Designing a minibinder against a MaoC-like domain

The site on this MaoC-like domain-containing protein from an unclassified Rhizobacter posed a mixed chemical problem: a binder had to satisfy the backbone of a strand edge, cover the hydrophobic side chains beside it, and accommodate an adjoining polar loop. All structures and outcomes here came from a structural model and remain predictions, plausible but untested.

Target sequence: MVGETFSLVVRLSDDEIRAGSRALHDLNPLHHELAAARAAGYPGLIASGAHTGAIFMGMTATHFSSPAPDGAPRSVLGLGFDIRFRNVVLADEDITFRWTVESSAWKGSLNGYVTRSIGEVRTARGLVLTGVANLLLRHA

Starting binder: QRRFPFSFRFDRRYPNFLVRVTLSIDDDGDASFRIDFLFLDEKNPEPIPFREMLEFFAAASAFYDYALEYRRRRR

Co-folded model of the target and the binder:
Amino acid sequence: MVGETFSLVVRLSDDEIRAGSRALHDLNPLHHELAAARAAGYPGLIASGAHTGAIFMGMTATHFSSPAPDGAPRSVLGLGFDIRFRNVVLADEDITFRWTVESSAWKGSLNGYVTRSIGEVRTARGLVLTGVANLLLRHA
Amino acid sequence: QRRFPFSFRFDRRYPNFLVRVTLSIDDDGDASFRIDFLFLDEKNPEPIPFREMLEFFAAASAFYDYALEYRRRRR
Repeated sequence: MVGETFSLVVRLSDDEIRAGSRALHDLNPLHHELAAARAAGYPGLIASGAHTGAIFMGMTATHFSSPAPDGAPRSVLGLGFDIRFRNVVLADEDITFRWTVESSAWKGSLNGYVTRSIGEVRTARGLVLTGVANLLLRHA
Repeated sequence: QRRFPFSFRFDRRYPNFLVRVTLSIDDDGDASFRIDFLFLDEKNPEPIPFREMLEFFAAASAFYDYALEYRRRRR
């Protein structure tokens, strides 16, 4: 558990960026119109930060809601996230999301493990996001 | 007087939990989004309604776009 690392590589097309921003009710032209993004100094559409952040947080739910290594079913509840945005995400680039479990401790009052993970999101252009995830893990 | 990165925090109370959202822009113009789920009864935590999650993400998205413009206009 401590030191455990999990990752996801995502590539977002123009259409996926538009759809994700629309689902988040973010109609800022930077996420929808190439001309607007280029006028702002970007080579193409940029993803909404909330879209990229949601992928980053969501992968923790997917990872920790999978059975434990011994096969025991488990569940996960979010206790908190701290996400920092360092740079934009462009269409059609590989985006690597990575988390590492930093600590995990049994908390009797919560009947579960309070697990802290740290993470980074990187592209070929460098660091895009950093994050902390605090999760409650319960075994069945 | 402190010249701060811009910061905004709000709490939303629900019958069984409290959600605290913090949005900020640091001196370099980088935006931060923090969400804490504070269970009022830790023995029986309940999931956040899906509609409320969408509203929190929509607010974060708008704040992040604002931070991008703020960073671009500082020279």

The 75-residue binder laid its third strand along target residues Leu79 to Phe85 and its helix across the neighboring surface. Each round mutated the incumbent, the best design so far, and was compared with it.

Round 1. The helix received p.Ala58Arg and p.Asp65Asn. Ala58 had grazed target Leu24, while Asp65 had hydrogen-bonded to target Asn28 and His31 but lay near the like charge of target Asp26. Predicted binding was greatly improved, and the pair became the incumbent. Arg58 packed on target Leu24 and His25, hydrogen-bonding to His25 and the Ala23 backbone. Asn65 kept the old bonds and added one to target Asp26, probably turning repulsion into attraction, though neither mutation was tested alone.

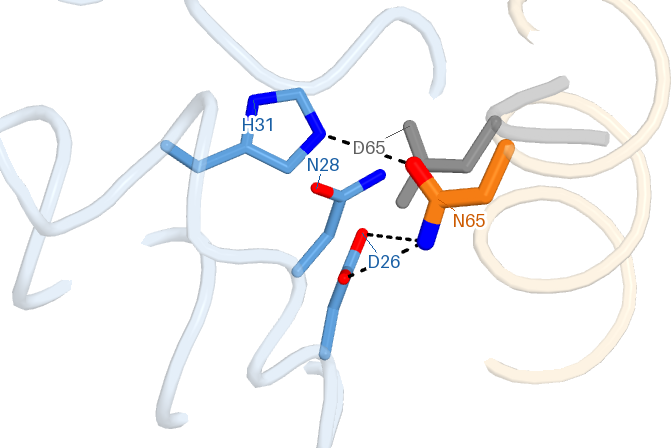
Binder p.Asp65Asn beside target Asp26, Asn28 and His31, with the old side chain gray, the new one orange and target residues blue. Dashes in these pictures mark polar contacts in a single prediction; some don't hold up in repeat predictions, and the text doesn't count them.

Round 2. The mutation p.Tyr70Glu replaced a helix residue with no steady target contact. The design came out far behind in the prediction. Glu70 made no steady contact either, yet binder Asp26 lost its salt bridge to target Arg84, and other contacts loosened. The tyrosine may have supported the binder's own fold.

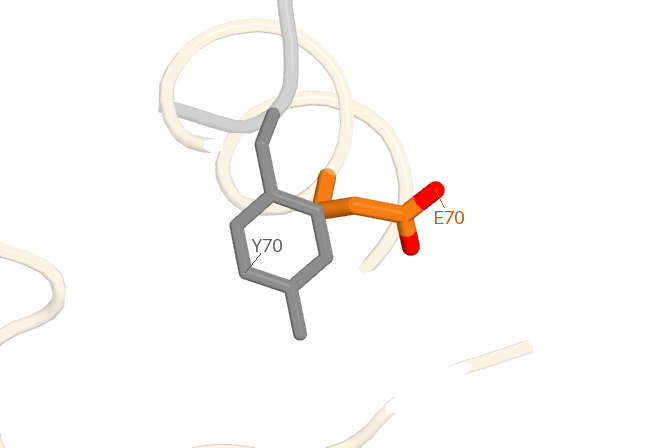
Binder p.Tyr70Glu, with no target residue close enough to draw.

Round 3. Here p.Pro47Leu changed a loop residue resting on target Leu77, and p.Asn65Tyr changed the partner of target Asp26, Asn28 and His31. The variant was predicted to bind much worse, and could not be placed reliably. A tyrosine might not fit that polar niche, but losing the proline could also have mattered.

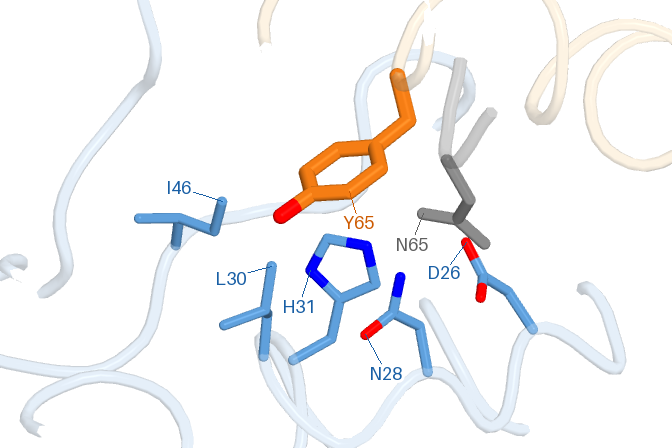
Binder p.Asn65Tyr with target Asp26, Asn28, Leu30, His31 and Ile46.

Round 4. With p.Arg58Asn, the binder exchanged the side chain that reached target Ala23, Leu24 and His25. Predicted binding was sharply reduced. Asn58 only brushed Leu24, apparently too short to make the arginine's hydrogen bonds.

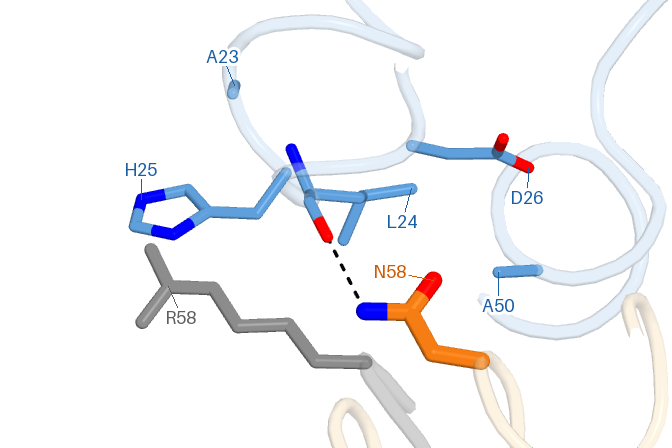
Binder p.Arg58Asn with target Ala23, Leu24, His25, Asp26 and Ala50.

Round 5. The same arginine, with the same contacts, underwent p.Arg58Leu. This came out far behind in the prediction, with no dependable docked arrangement. Leucine cannot hydrogen-bond through its side chain, and hydrophobicity alone seemed insufficient in this background.

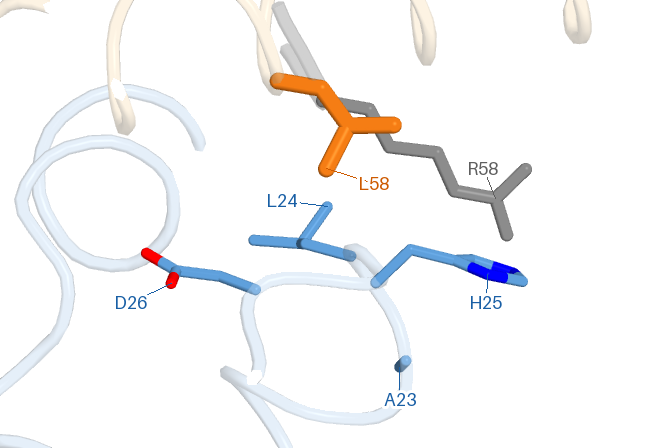
Binder p.Arg58Leu with target Ala23, Leu24, His25 and Asp26.

Round 6. The strand mutation p.Arg34Ala, at a residue lying on target Asp82, accompanied p.Arg58Ile, at the contact with target Ala23 to His25. Predicted binding was heavily reduced. Ile58 packed only on Leu24, and the pose shifted: Ala34 now met target Arg84, the strand pairing slipped by two residues, and salt bridges to target Arg84 and Arg86 disappeared. Arg34 may have helped set the register, though its effect was not isolated.

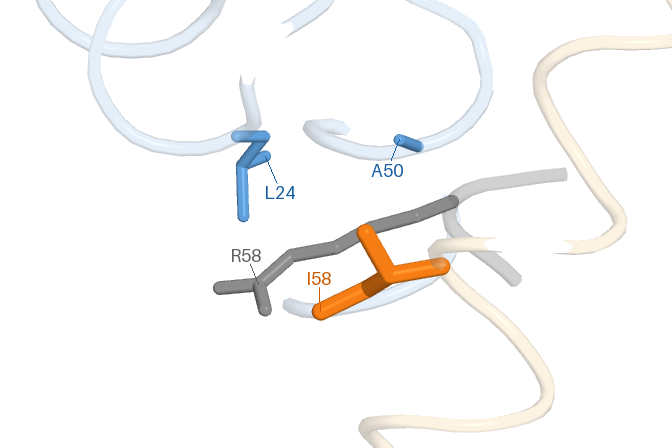
Binder p.Arg58Ile with target Leu24 and Ala50, the old binder laid onto the new pose.

Round 7. The helix took p.Ser61Gln and p.Arg71Lys. Ser61 had packed on target Leu24 and Asp26 and hydrogen-bonded to Asp26 and Ser48; Arg71 had skimmed target Phe85 to Asn87. The pair was predicted to bind far worse. Gln61 lay on target His25 and Asp26, bonding to the His25 backbone, while Lys71 grazed Arg86. Glutamine was possibly too large for the serine's space.

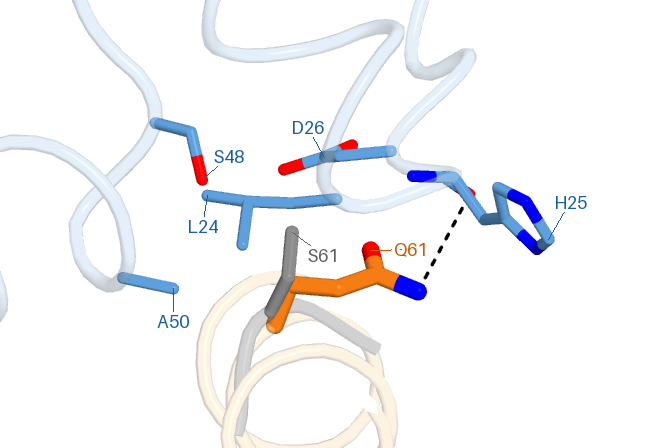
Binder p.Ser61Gln with target Leu24, His25, Asp26, Ser48 and Ala50.

Round 8. In the strand, p.Phe33Tyr altered a ring packed on target Met57 and Phe85, and p.Arg34Thr altered the contact with target Asp82. The design came out behind in the prediction. Tyr33 kept its backbone bond to target Ile83 and its Phe85 contact but left Met57; Thr34 still touched Asp82. A hydroxyl in a hydrophobic spot, or the lost charge beside Asp82, could explain the cost.

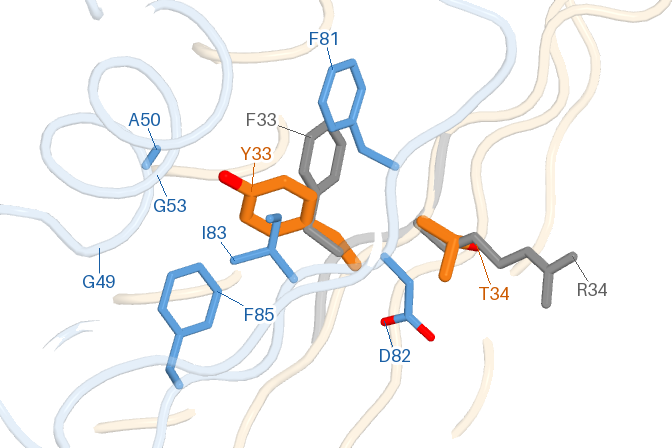
Binder p.Phe33Tyr and p.Arg34Thr with target Gly49, Ala50, Gly53, Phe81, Asp82, Ile83 and Phe85.

Round 9. The binder's own Asp26, salt-bridged from its second strand to target Arg84, underwent p.Asp26Gln, together with p.Arg58Phe opposite target Ala23 to His25. Predicted binding was markedly reduced. Gln26 merely packed on Arg84, and Phe58 covered Leu24 and His25 without hydrogen bonds. Both positions traded polar interactions for packing, and either could have been responsible.

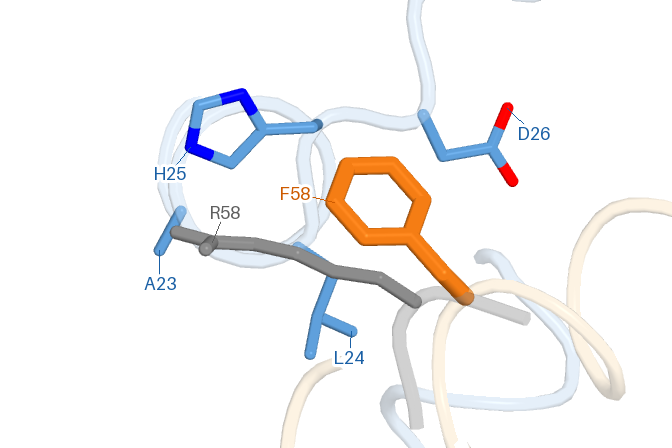
Binder p.Arg58Phe with target Ala23, Leu24, His25 and Asp26.

Round 10. Again p.Ser61Gln replaced the serine against target Leu24, Asp26 and Ser48, now with p.Arg71Glu at the light contact with target Phe85 to Asn87. The variant came out far behind in the prediction, and its placement was uncertain. Crowding at 61 remained plausible, confounded by the charge reversal at 71.

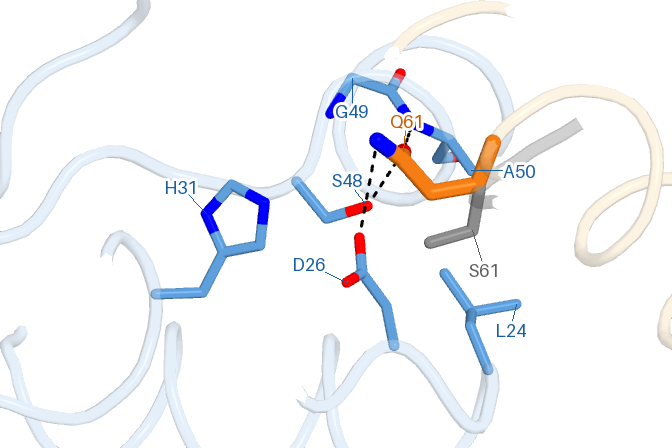
Binder p.Ser61Gln with target Leu24, Asp26, His31, Ser48, Gly49 and Ala50.

Round 11. The mutations p.Ser32Ala and p.Leu68Lys involved glancing contacts, the strand serine with target Asp82 to Phe85 and the helix leucine with target Leu30, His31, Ile46 and Val88. Much worse binding was predicted, and no trustworthy complex emerged. A charge in that largely hydrophobic neighborhood was a possible cause.

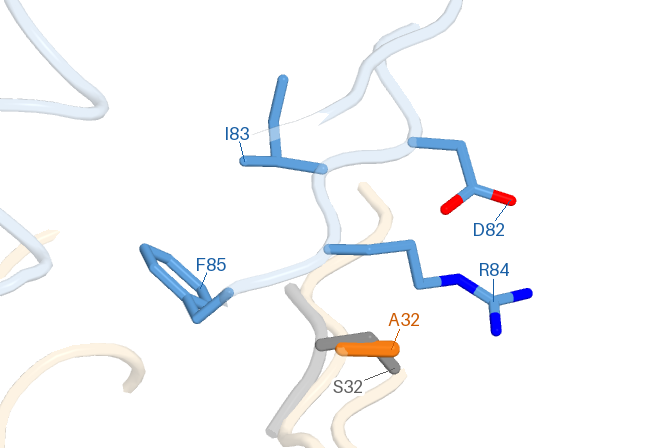
Binder p.Ser32Ala with target Asp82, Ile83, Arg84 and Phe85.

Round 12. This round combined p.Arg58Tyr, facing target Ala23 to His25, with p.Ser61Arg, facing target Leu24, Asp26 and Ser48. Predicted binding was greatly reduced. Tyr58 packed on Leu24 and His25 without hydrogen bonds. Arg61 behaved like the earlier glutamine, bonding to the His25 backbone and lying on His25 and Asp26, which again suggested too little room.

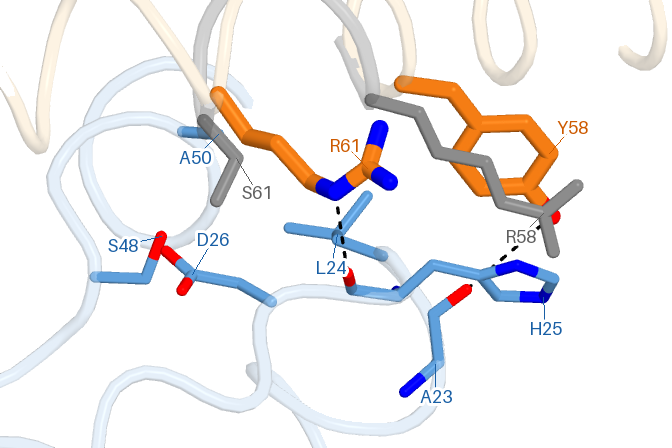
Binder p.Ser61Arg and p.Arg58Tyr with target Ala23, Leu24, His25, Asp26, Ser48 and Ala50.

Round 13. Alone, p.Ser61Ala removed the hydroxyl bonded to target Asp26 and Ser48. It came out ahead in the prediction and became the incumbent. Ala61 still packed on target Leu24 and Asp26, and binder Leu68 settled onto target Ile46. The serine's hydrogen bonds were evidently dispensable; small size and alanine's preference for helices probably counted for more.

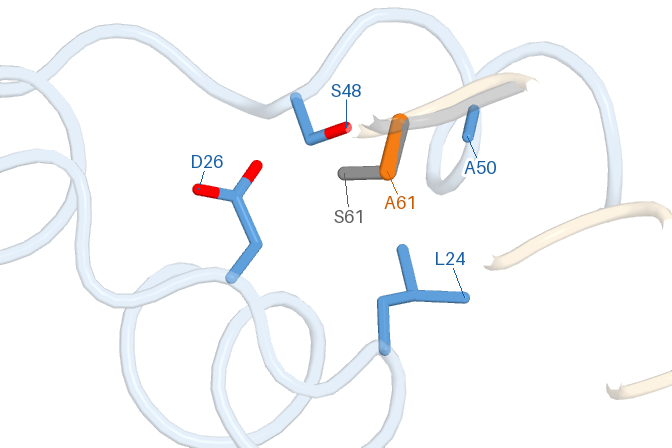
Binder p.Ser61Ala with target Leu24, Asp26, Ser48 and Ala50.

Round 14. Next came p.Pro45Leu, in the loop on target Leu77, and p.Ala60Leu, at a helix position just reaching target Ala50. The design was predicted to bind better, and both were kept. Leu45 stayed on Leu77, while Leu60 packed on Ala50 and target Phe85, which binder Phe33 relinquished. Fuller hydrophobic coverage was a likely reason, with the credit undivided between them.

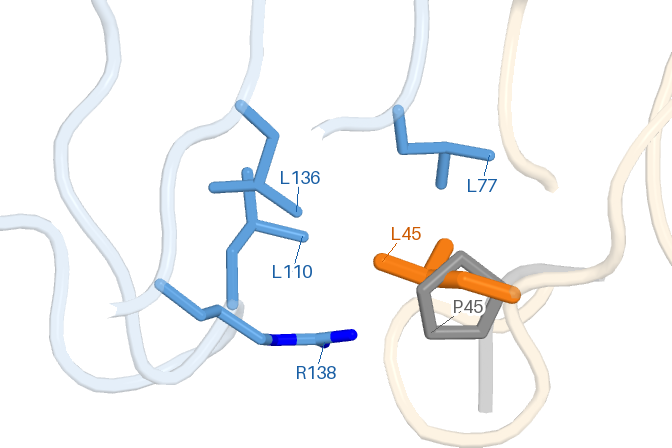
Binder p.Pro45Leu with target Leu77, Leu110, Leu136 and Arg138.

Round 15. The loop mutation p.Glu42Tyr replaced a salt bridge to target Lys107, a hydrogen bond to Ser109 and packing on Leu110; p.Arg58Ile again changed the contact with target Ala23 to His25. Predicted binding was essentially unchanged, and the incumbent stayed. Tyr42 packed only on Leu110, and Ile58 only on Leu24. The contacts did not explain the tie. Perhaps tyrosine compensated, or the remodelled helix depended less on Arg58.

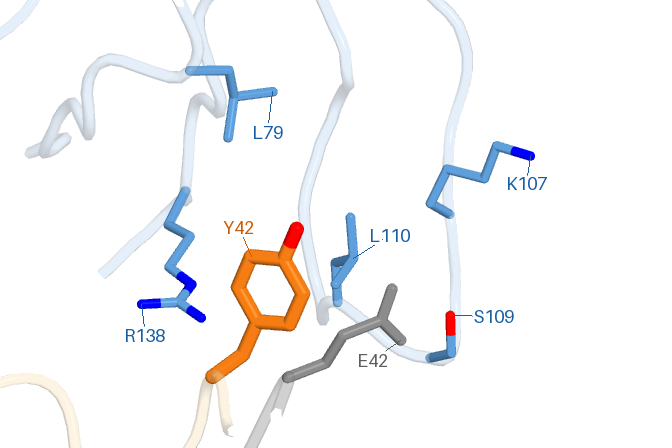
Binder p.Glu42Tyr with target Leu79, Lys107, Ser109, Leu110 and Arg138.

Round 16. Here p.Asp30Gln changed a strand residue on target Phe85, salt-bridged to Arg86, and p.Tyr64Thr changed a helix ring covering target Ser48, Gly49 and Phe85. Predicted binding was reduced. Gln30 hydrogen-bonded to Arg86, and Thr64 retained Gly49 and Phe85 but lost Ser48. Either the missing charge or the smaller surface might have been costly.

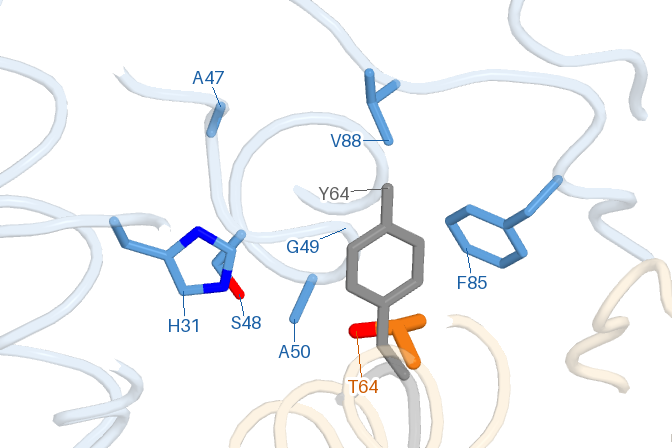
Binder p.Tyr64Thr with target His31, Ala47, Ser48, Gly49, Ala50, Phe85 and Val88.

Round 17. The mutations p.Phe17Lys and p.Leu38Ile fell in the second and third strands, where neither residue steadily touched the target. The pair came out ahead in the prediction and was retained. Neither replacement made steady contact, and binder Phe37 lost its packing on target Gly80, so the interface offered no explanation. Isoleucine's preference for strands may have helped the fold.

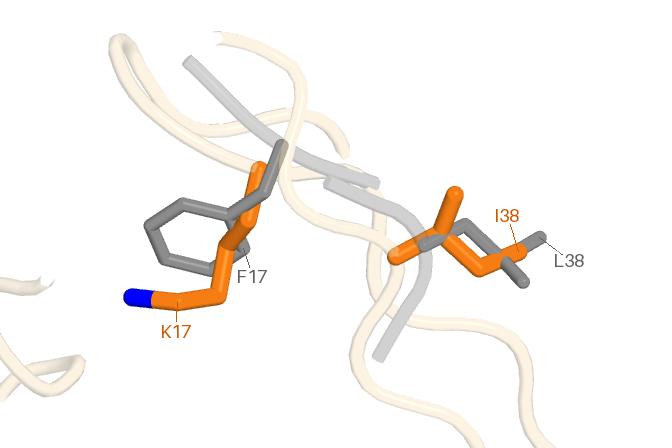
Binder p.Phe17Lys and p.Leu38Ile, with no target residue close enough to draw.

That design was the best overall, with a confidently modelled interface and predicted binding far better than the start. It carried p.Phe17Lys, p.Leu38Ile, p.Pro45Leu, p.Ala58Arg, p.Ala60Leu, p.Ser61Ala and p.Asp65Asn.

Final binder: QRRFPFSFRFDRRYPNKLVRVTLSIDDDGDASFRIDFIFLDEKNLEPIPFREMLEFFRALAAFYNYALEYRRRRR

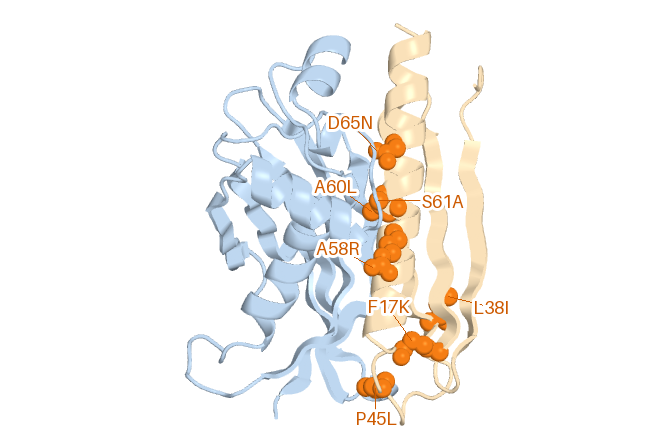
The final complex, target pale blue and binder pale orange, with side chains that differ from the start as orange spheres.

The predictions favored a binder strand whose residues 31, 33, 35 and 37 paired with the backbone of target Phe85, Ile83, Phe81 and Leu79. Hydrophobic binder side chains covered the surroundings: Phe33 and Phe57 on Met57, Leu45 on Leu77, Leu60 and Tyr64 on Phe85, and Leu68 on Ile46. Binder Asp30 and Arg34 faced the opposite charges of target Arg86 and Asp82.

Along the target's polar loop, the predictions favored a small residue at binder position 61, a neutral amide at 65, and arginine at 58, although isoleucine there was tolerated later alongside Tyr42. They argued against replacing Tyr70 with glutamate and, less firmly because the mutations came in pairs, against bulk at 61, an acid or aromatic ring at 65, and a charge at 68.